Researcher: The target is a DUF302 domain-containing protein from Leucothrix pacifica: MTIAMNKLLITFLYTLATAICVVSNTAVATEDILTARTSSDFESTLEKSKLVLEEHNFTVAHVQRCDGGLRQMGYHTDNYKIIFFGRLEEVREVTRAHPELMPFLPLKLAVFAEKDETLLSIVNPTSILAMMPALEKELQPLFSKWEKELRQVLAEFQ

The starting binder is: SYLDIIKSLLKDGNKDETLFNIYIFFKFTGLSEEEQKEYMKKLFKKVGIEDEAPEYKKIIKKYFQ

Folding the sequences together gives this model.
Amino acid sequence: MTIAMNKLLITFLYTLATAICVVSNTAVATEDILTARTSSDFESTLEKSKLVLEEHNFTVAHVQRCDGGLRQMGYHTDNYKIIFFGRLEEVREVTRAHPELMPFLPLKLAVFAEKDETLLSIVNPTSILAMMPALEKELQPLFSKWEKELRQVLAEFQ
Amino acid sequence: SYLDIIKSLLKDGNKDETLFNIYIFFKFTGLSEEEQKEYMKKLFKKVGIEDEAPEYKKIIKKYFQ
């Protein structure tokens, strides 16, 4: 993998991690974006998402309508929401030590309708951390724990 | 470096989305206004940005009312 390809991937992942309107199912490697698809409707899936996150001891911080760039491209913003969530103590502690992580926390779950399915996507926190070599050794246990838990959350929709 | 990328997210065309995420981060963590200023100063120092506090305050004002 070339240096130029690495920089493009890194920029893409950081943009996705901070973006309100996350694009799922990109041509990027599947390990970078955790996804699920369900035949349940958008509103049922959105409400279940909040409950499942809370069952896994996450706190929902905010639910954002995605209306900036998507609205200008003609997408229906009522069928695209981003759930901001996390564990308060973990988020406080890691950002106190590493303020450069503030743009990427709390975590985000995108829920959106596509045809007759509802899609869920999360930018994988371990993929974000892997691009921060100065932090990787220290934070790998925490971010790997988050990835495992997020895969369990998404598995409840498959 | 990844710090240059974060600097770009705070200054370029993604700035509104990046600062909105930070607003939600502050809302979620319950940090006081003084703590928020301290955290923003640390972030800006870490990534090499000077004097961006007014732009951050504009975003907070837009979303907090």

Modeller: Every structure and binding effect here is computed, not measured in a laboratory.

Researcher: The first trial edits the binder with N14→Q + E17→A + I24→L. N14 grazes target T15, E17 meets target I20, and I24 rests on target H62, F84 and P106. Is this likely to strengthen binding?

Modeller: No, it probably weakens it, so the starting design remains the incumbent. L24 keeps only target F84, A17 leaves target I20, and binder L9 loses target F104. Thinner packing may explain the drop, though no edit is isolated.

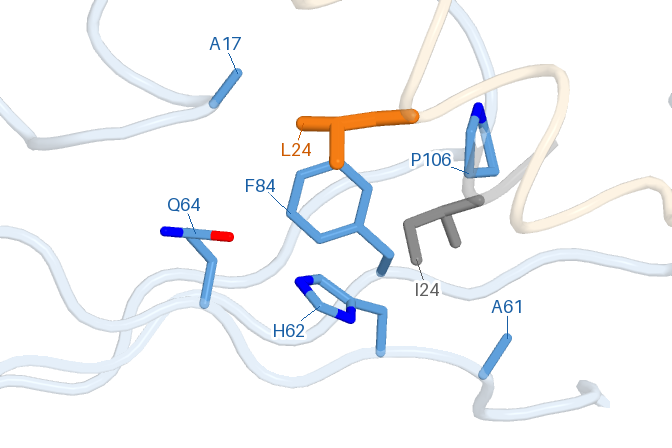
I24→L near target H62, F84 and P106, with the old side chain gray, the new orange and target residues blue. Here and below, any dashes link polar atoms that lie close in one sampled model; a bond that most other predictions lack is treated as absent in the text.

Researcher: Take F20→Y + Y39→H + L43→I. F20 touches target I20, H62 and Q64; Y39 and L43 share target M102. Is this an upgrade over the incumbent?

Modeller: No, it's a large predicted downgrade. No reliable placement emerges, so contacts cannot explain it.

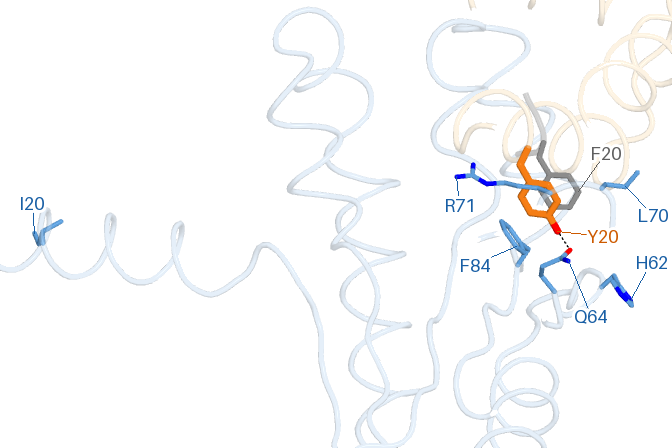
F20→Y near target I20, H62 and Q64.

Researcher: In I6→K + L9→T + Y39→M, the old I6 and L9 cover target F104, while Y39 meets target R96 and M102. Improvement or regression?

Modeller: A predicted regression. The binder shifts. M39 retains target M102, but K6 finds no lasting partner and T9 only brushes target Y14. Polar side chains probably make a poor cover for the target's F104 ring.

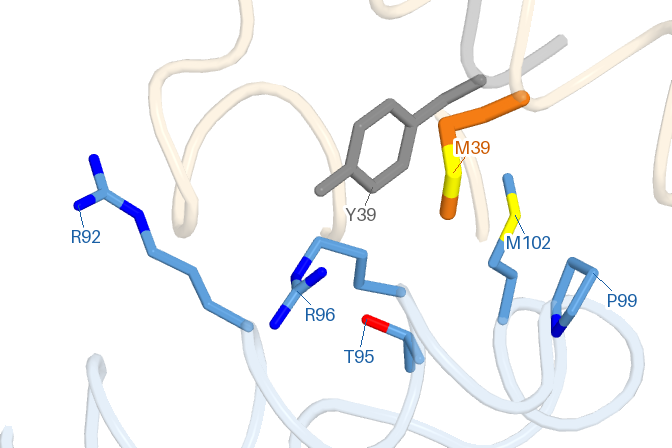
Y39→M near target T95, R96 and M102.

Researcher: Is K27→L + L43→A + K46→E likely to strengthen binding? K27 skims target H62, L43 lies on target P99 and M102, and K46 forms a salt bridge with target E100.

Modeller: No, it probably weakens it greatly, and the binder's position becomes uncertain. Charge reversal opposite target E100 is a plausible cause, since two carboxylates repel.

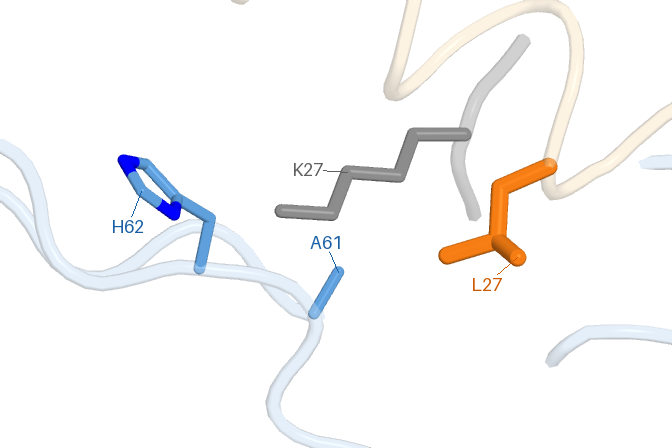
K27→L near target A61 and H62.

Researcher: Is Y2→L + F20→L + L43→R an upgrade? Helix 1's Y2 spans target Y14 and M132 to A134, F20 meets target I20, H62 and Q64, and L43 covers target P99 and M102.

Modeller: No, it's a steep predicted downgrade. The binder moves: L2 meets target E100 and M132, L20 keeps only target Q64, and R43 only target P99. Replacing both rings with smaller side chains may loosen the fit.

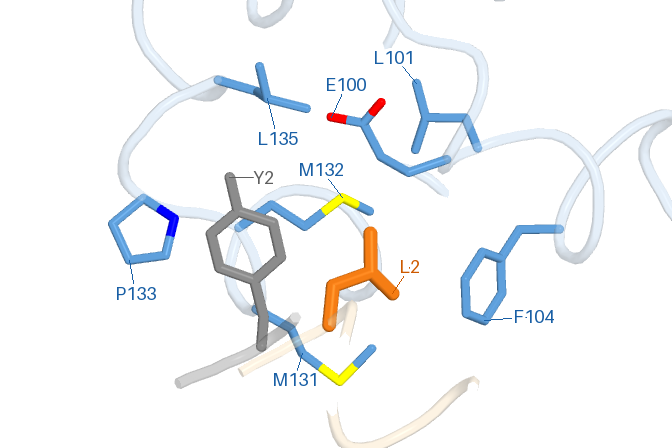
Y2→L near target E100, M132 and P133.

Researcher: Consider F25→L + T29→L + Y39→L. In helix 2, F25 touches target V91, T95, M102 and L105, and T29 target L88 and R92. Helix 3's Y39 meets target R96 and M102. Improvement or regression?

Modeller: A predicted improvement, and the new incumbent carries all three edits. L25 sits against target M102, L105 and P106. L29 takes over target V91 and T95, keeping the backbone hydrogen bond to target R92, while L39 covers target P99 and M102. The leucines seem to share this largely nonpolar surface better, though none earns the credit alone.

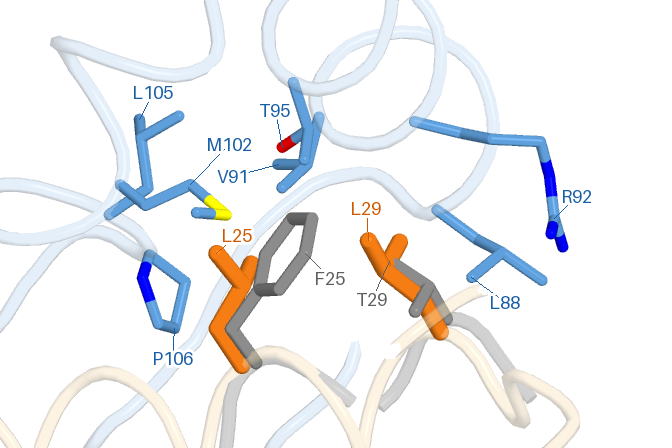
F25→L + T29→L near target V91, T95, M102 and L105.

Researcher: Is N21→Y + L29→Y + Y63→D likely to strengthen binding? N21 lies loosely by target F84 and K108, L29 touches target V91, R92 and T95, and Y63 has no regular partner.

Modeller: No, it probably weakens it sharply. Yet Y21 rests on target F84 and K108, and Y29 hydrogen-bonds to target T95 and V91's backbone. These contacts don't account for the loss.

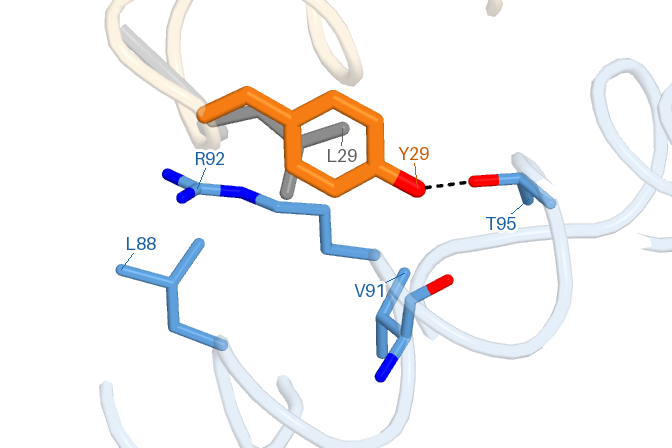
L29→Y near target L88, V91, R92 and T95.

Researcher: What about I22→V + F28→W + L43→E? I22 covers target M102 and P103, F28 nestles among target T59, A61, G86 to L88, V91 and P106, and L43 meets target P99, E100 and M102. An upgrade?

Modeller: No, it's a large predicted downgrade, with the binder displaced. V22 loses target P103, W28 loses target T59, and E43 hardly reaches target P99. Tryptophan may be too bulky, and glutamate may be repelled by target E100.

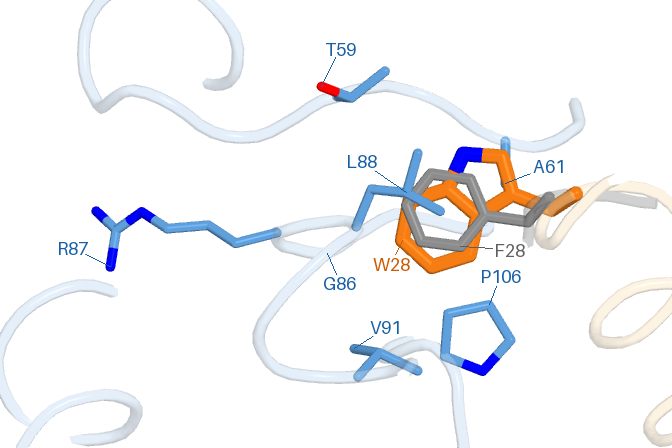
F28→W near target T59, A61, L88 and P106.

Researcher: I22→L + F28→N + E35→T alters I22 on target M102 and P103, F28 in that same pocket, and E35, which salt-bridges target R96. Improvement or regression?

Modeller: A large predicted regression, with no dependable binding arrangement. Small, polar asparagine would probably underfill the pocket, and threonine cannot form the salt bridge.

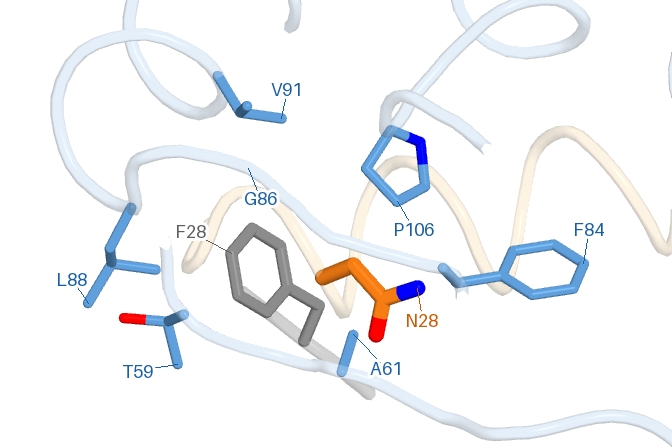
F28→N near target A61, L88, V91 and P106, with the variant overlaid on the earlier design's pose.

Researcher: Is I6→L + F20→Y + I24→T likely to strengthen binding? I6 touches target E100 and F104, F20 target Q64, and I24 target H62 and F84.

Modeller: No, it probably weakens it. L6 keeps the same partners, but Y20 moves to target R65, T24 loses target H62, and binder L9 leaves target F104. Threonine may offer the target's strands too little nonpolar surface.

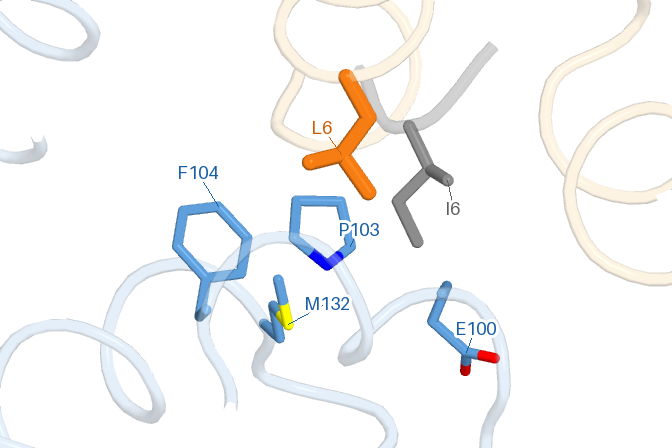
I6→L near target E100 and F104.

Researcher: Is F20→Y + L25→R + F28→Y an upgrade? F20 meets target Q64, L25 target M102, L105 and P106, and F28 the pocket between target A61 and V91.

Modeller: No, it's a predicted downgrade. The binder shifts, Y20 loses steady contact, and Y28 keeps only target A61. R25 hydrogen-bonds to target Q64 but leaves target M102 and L105. The added charge and pocket hydroxyl may both suit this nonpolar patch poorly.

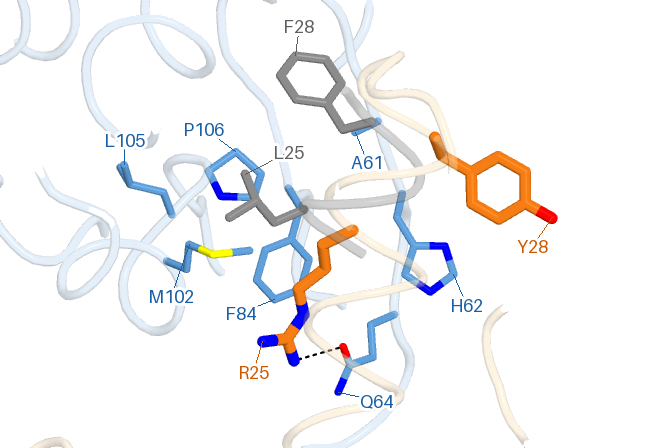
F28→Y + L25→R near target A61, Q64, F84 and P106.

Researcher: In L31→E + L43→S + Y63→M, only the old L43 has steady partners: target P99, E100 and M102. Improvement or regression?

Modeller: Neither; it's predicted to perform on par, and the incumbent stays. Loop residue E31 salt-bridges target R96, S43 hydrogen-bonds to target P99's backbone, and binder N21 bonds to the target backbone. These gains may offset lost packing, so leucine seems replaceable at 43.

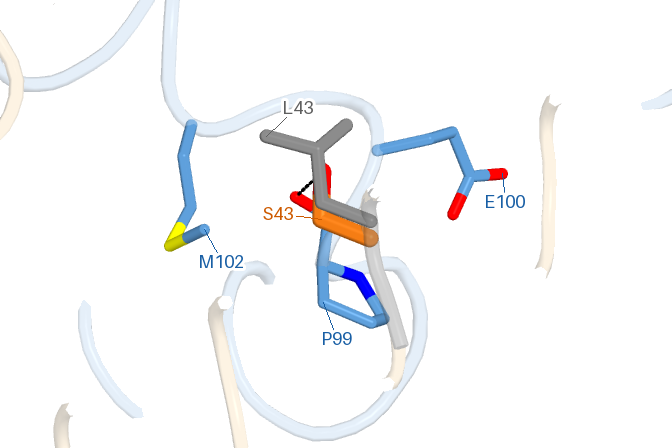
L43→S near target P99, E100 and M102.

Researcher: Is L25→R + K42→R + F64→Y likely to strengthen binding? L25 rests on target M102, L105 and P106, K42 on target P99, and F64 grazes target H62.

Modeller: No, it probably weakens it greatly. R25 hydrogen-bonds to target T95 and the backbone of L101, M102 and L105, and R42 to target R96's backbone, while Y64 has no lasting contact. The new bonds may not repay stripping water from a charge at binder position 25.

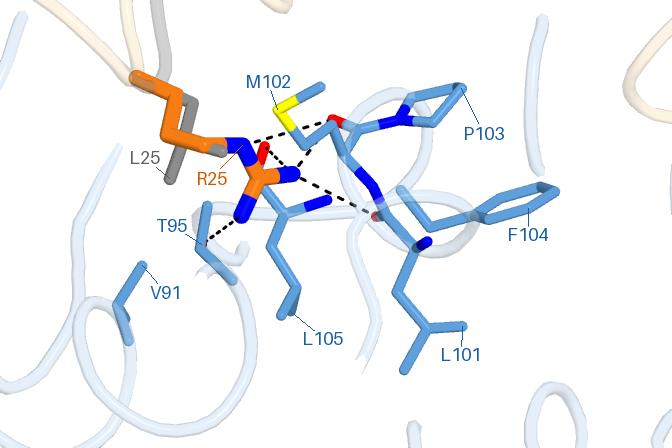
L25→R near target T95, L101, M102 and L105.

Researcher: Is Y2→F + L25→K + K62→Y an upgrade? Y2 touches target M132, A134 and L135, L25 target M102, L105 and P106, and K62 nothing consistently.

Modeller: No, it's a predicted downgrade. F2 turns toward target I10, E100 and F104, and K25 hydrogen-bonds to target T95 and L105's backbone. Binder L29 loses its bond to target R92. Burying a charge is again a likely cost.

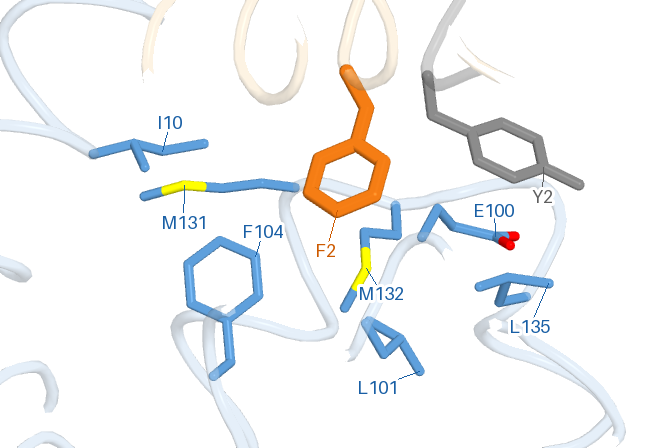
Y2→F near target I10, E100, F104 and M132.

Researcher: Take I24→L + F26→Y + M40→D. I24 lies on target H62 and F84, F26 on target M102, and M40 just brushes that methionine. Improvement or regression?

Modeller: A predicted improvement, so all three edits enter the incumbent. Their partners are unchanged, but binder N21 gains hydrogen bonds to the backbone of target M102, P103 and L105. Helix 2 may sit better, although those bonds also appear in the L43→S variant without a net gain. I24→L also features in the first trial's loss, so its own effect is unclear.

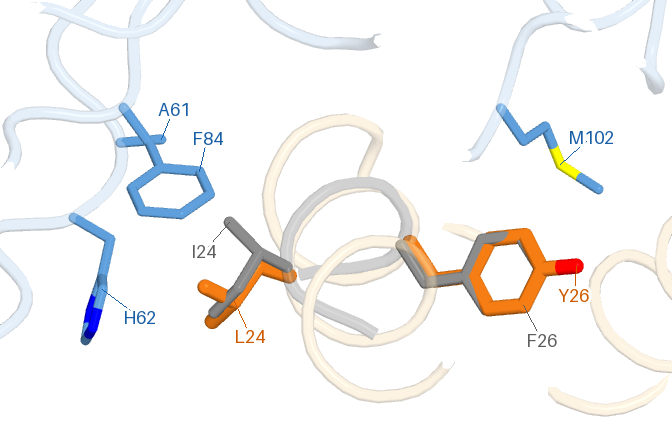
I24→L + F26→Y near target H62, F84 and M102.

Researcher: Is I5→M + S8→N + L9→M likely to strengthen binding? I5 touches target N6, K7 and I10, S8 has no stable partner, and L9 meets target I10, Y14 and F104.

Modeller: No, it's probably neutral, and the incumbent stands. M5 reaches target N6, F104 and M131, M9 keeps target I10 and F104, and N8 stays unengaged. Flexible methionines seem to provide comparable nonpolar cover.

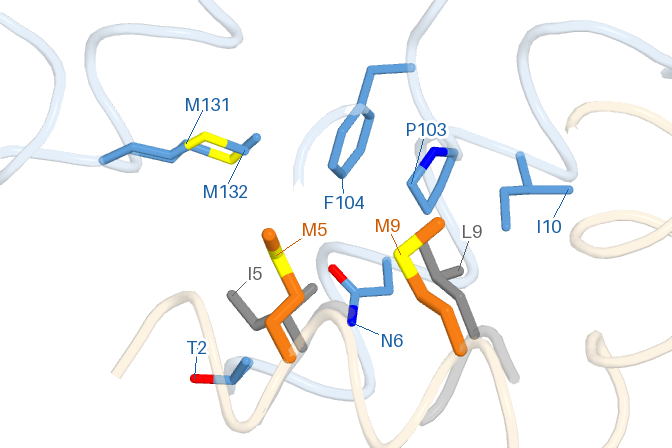
I5→M + L9→M near target N6, I10, F104 and M131.

Researcher: Which design is best overall?

Modeller: The one carrying I24→L + F25→L + F26→Y + T29→L + Y39→L + M40→D, predicted to bind better than the start, with a confidently modelled interface: SYLDIIKSLLKDGNKDETLFNIYLLYKFLGLSEEEQKELDKKLFKKVGIEDEAPEYKKIIKKYFQ

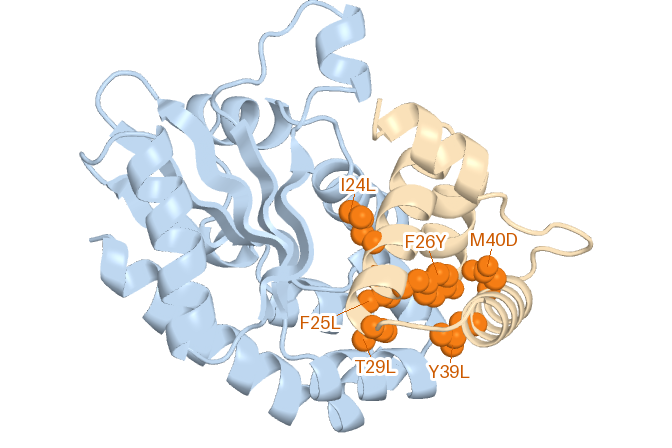
The final complex, with the target pale blue, the binder pale orange and side chains differing from the start as orange spheres.

Researcher: What does this target want from a binder?

Modeller: With the caution that every edit comes in a group, the predictions favor a largely nonpolar helix 2. That means binder F28 in the pocket by target A61, L88, V91 and P106, and aliphatic residues at binder positions 22, 24, 25 and 29, covering target F84, T95, M102, P103 and L105. Among them, the small amide of binder N21 bonds to the target backbone and K108.

On the flanks, they favor nonpolar binder residues at 5, 6 and 9 over target I10 and F104, binder Y2 by target M132, and binder L39 on target P99 and M102. Charges fit at the rim, with binder E35 opposite target R96 and binder K46 opposite target E100.

They disfavor variants that replace binder F20 or F28, bury a charge at binder position 25, or point acids at target E100. Extra hydrogen bonds alone do not ensure stronger predicted binding.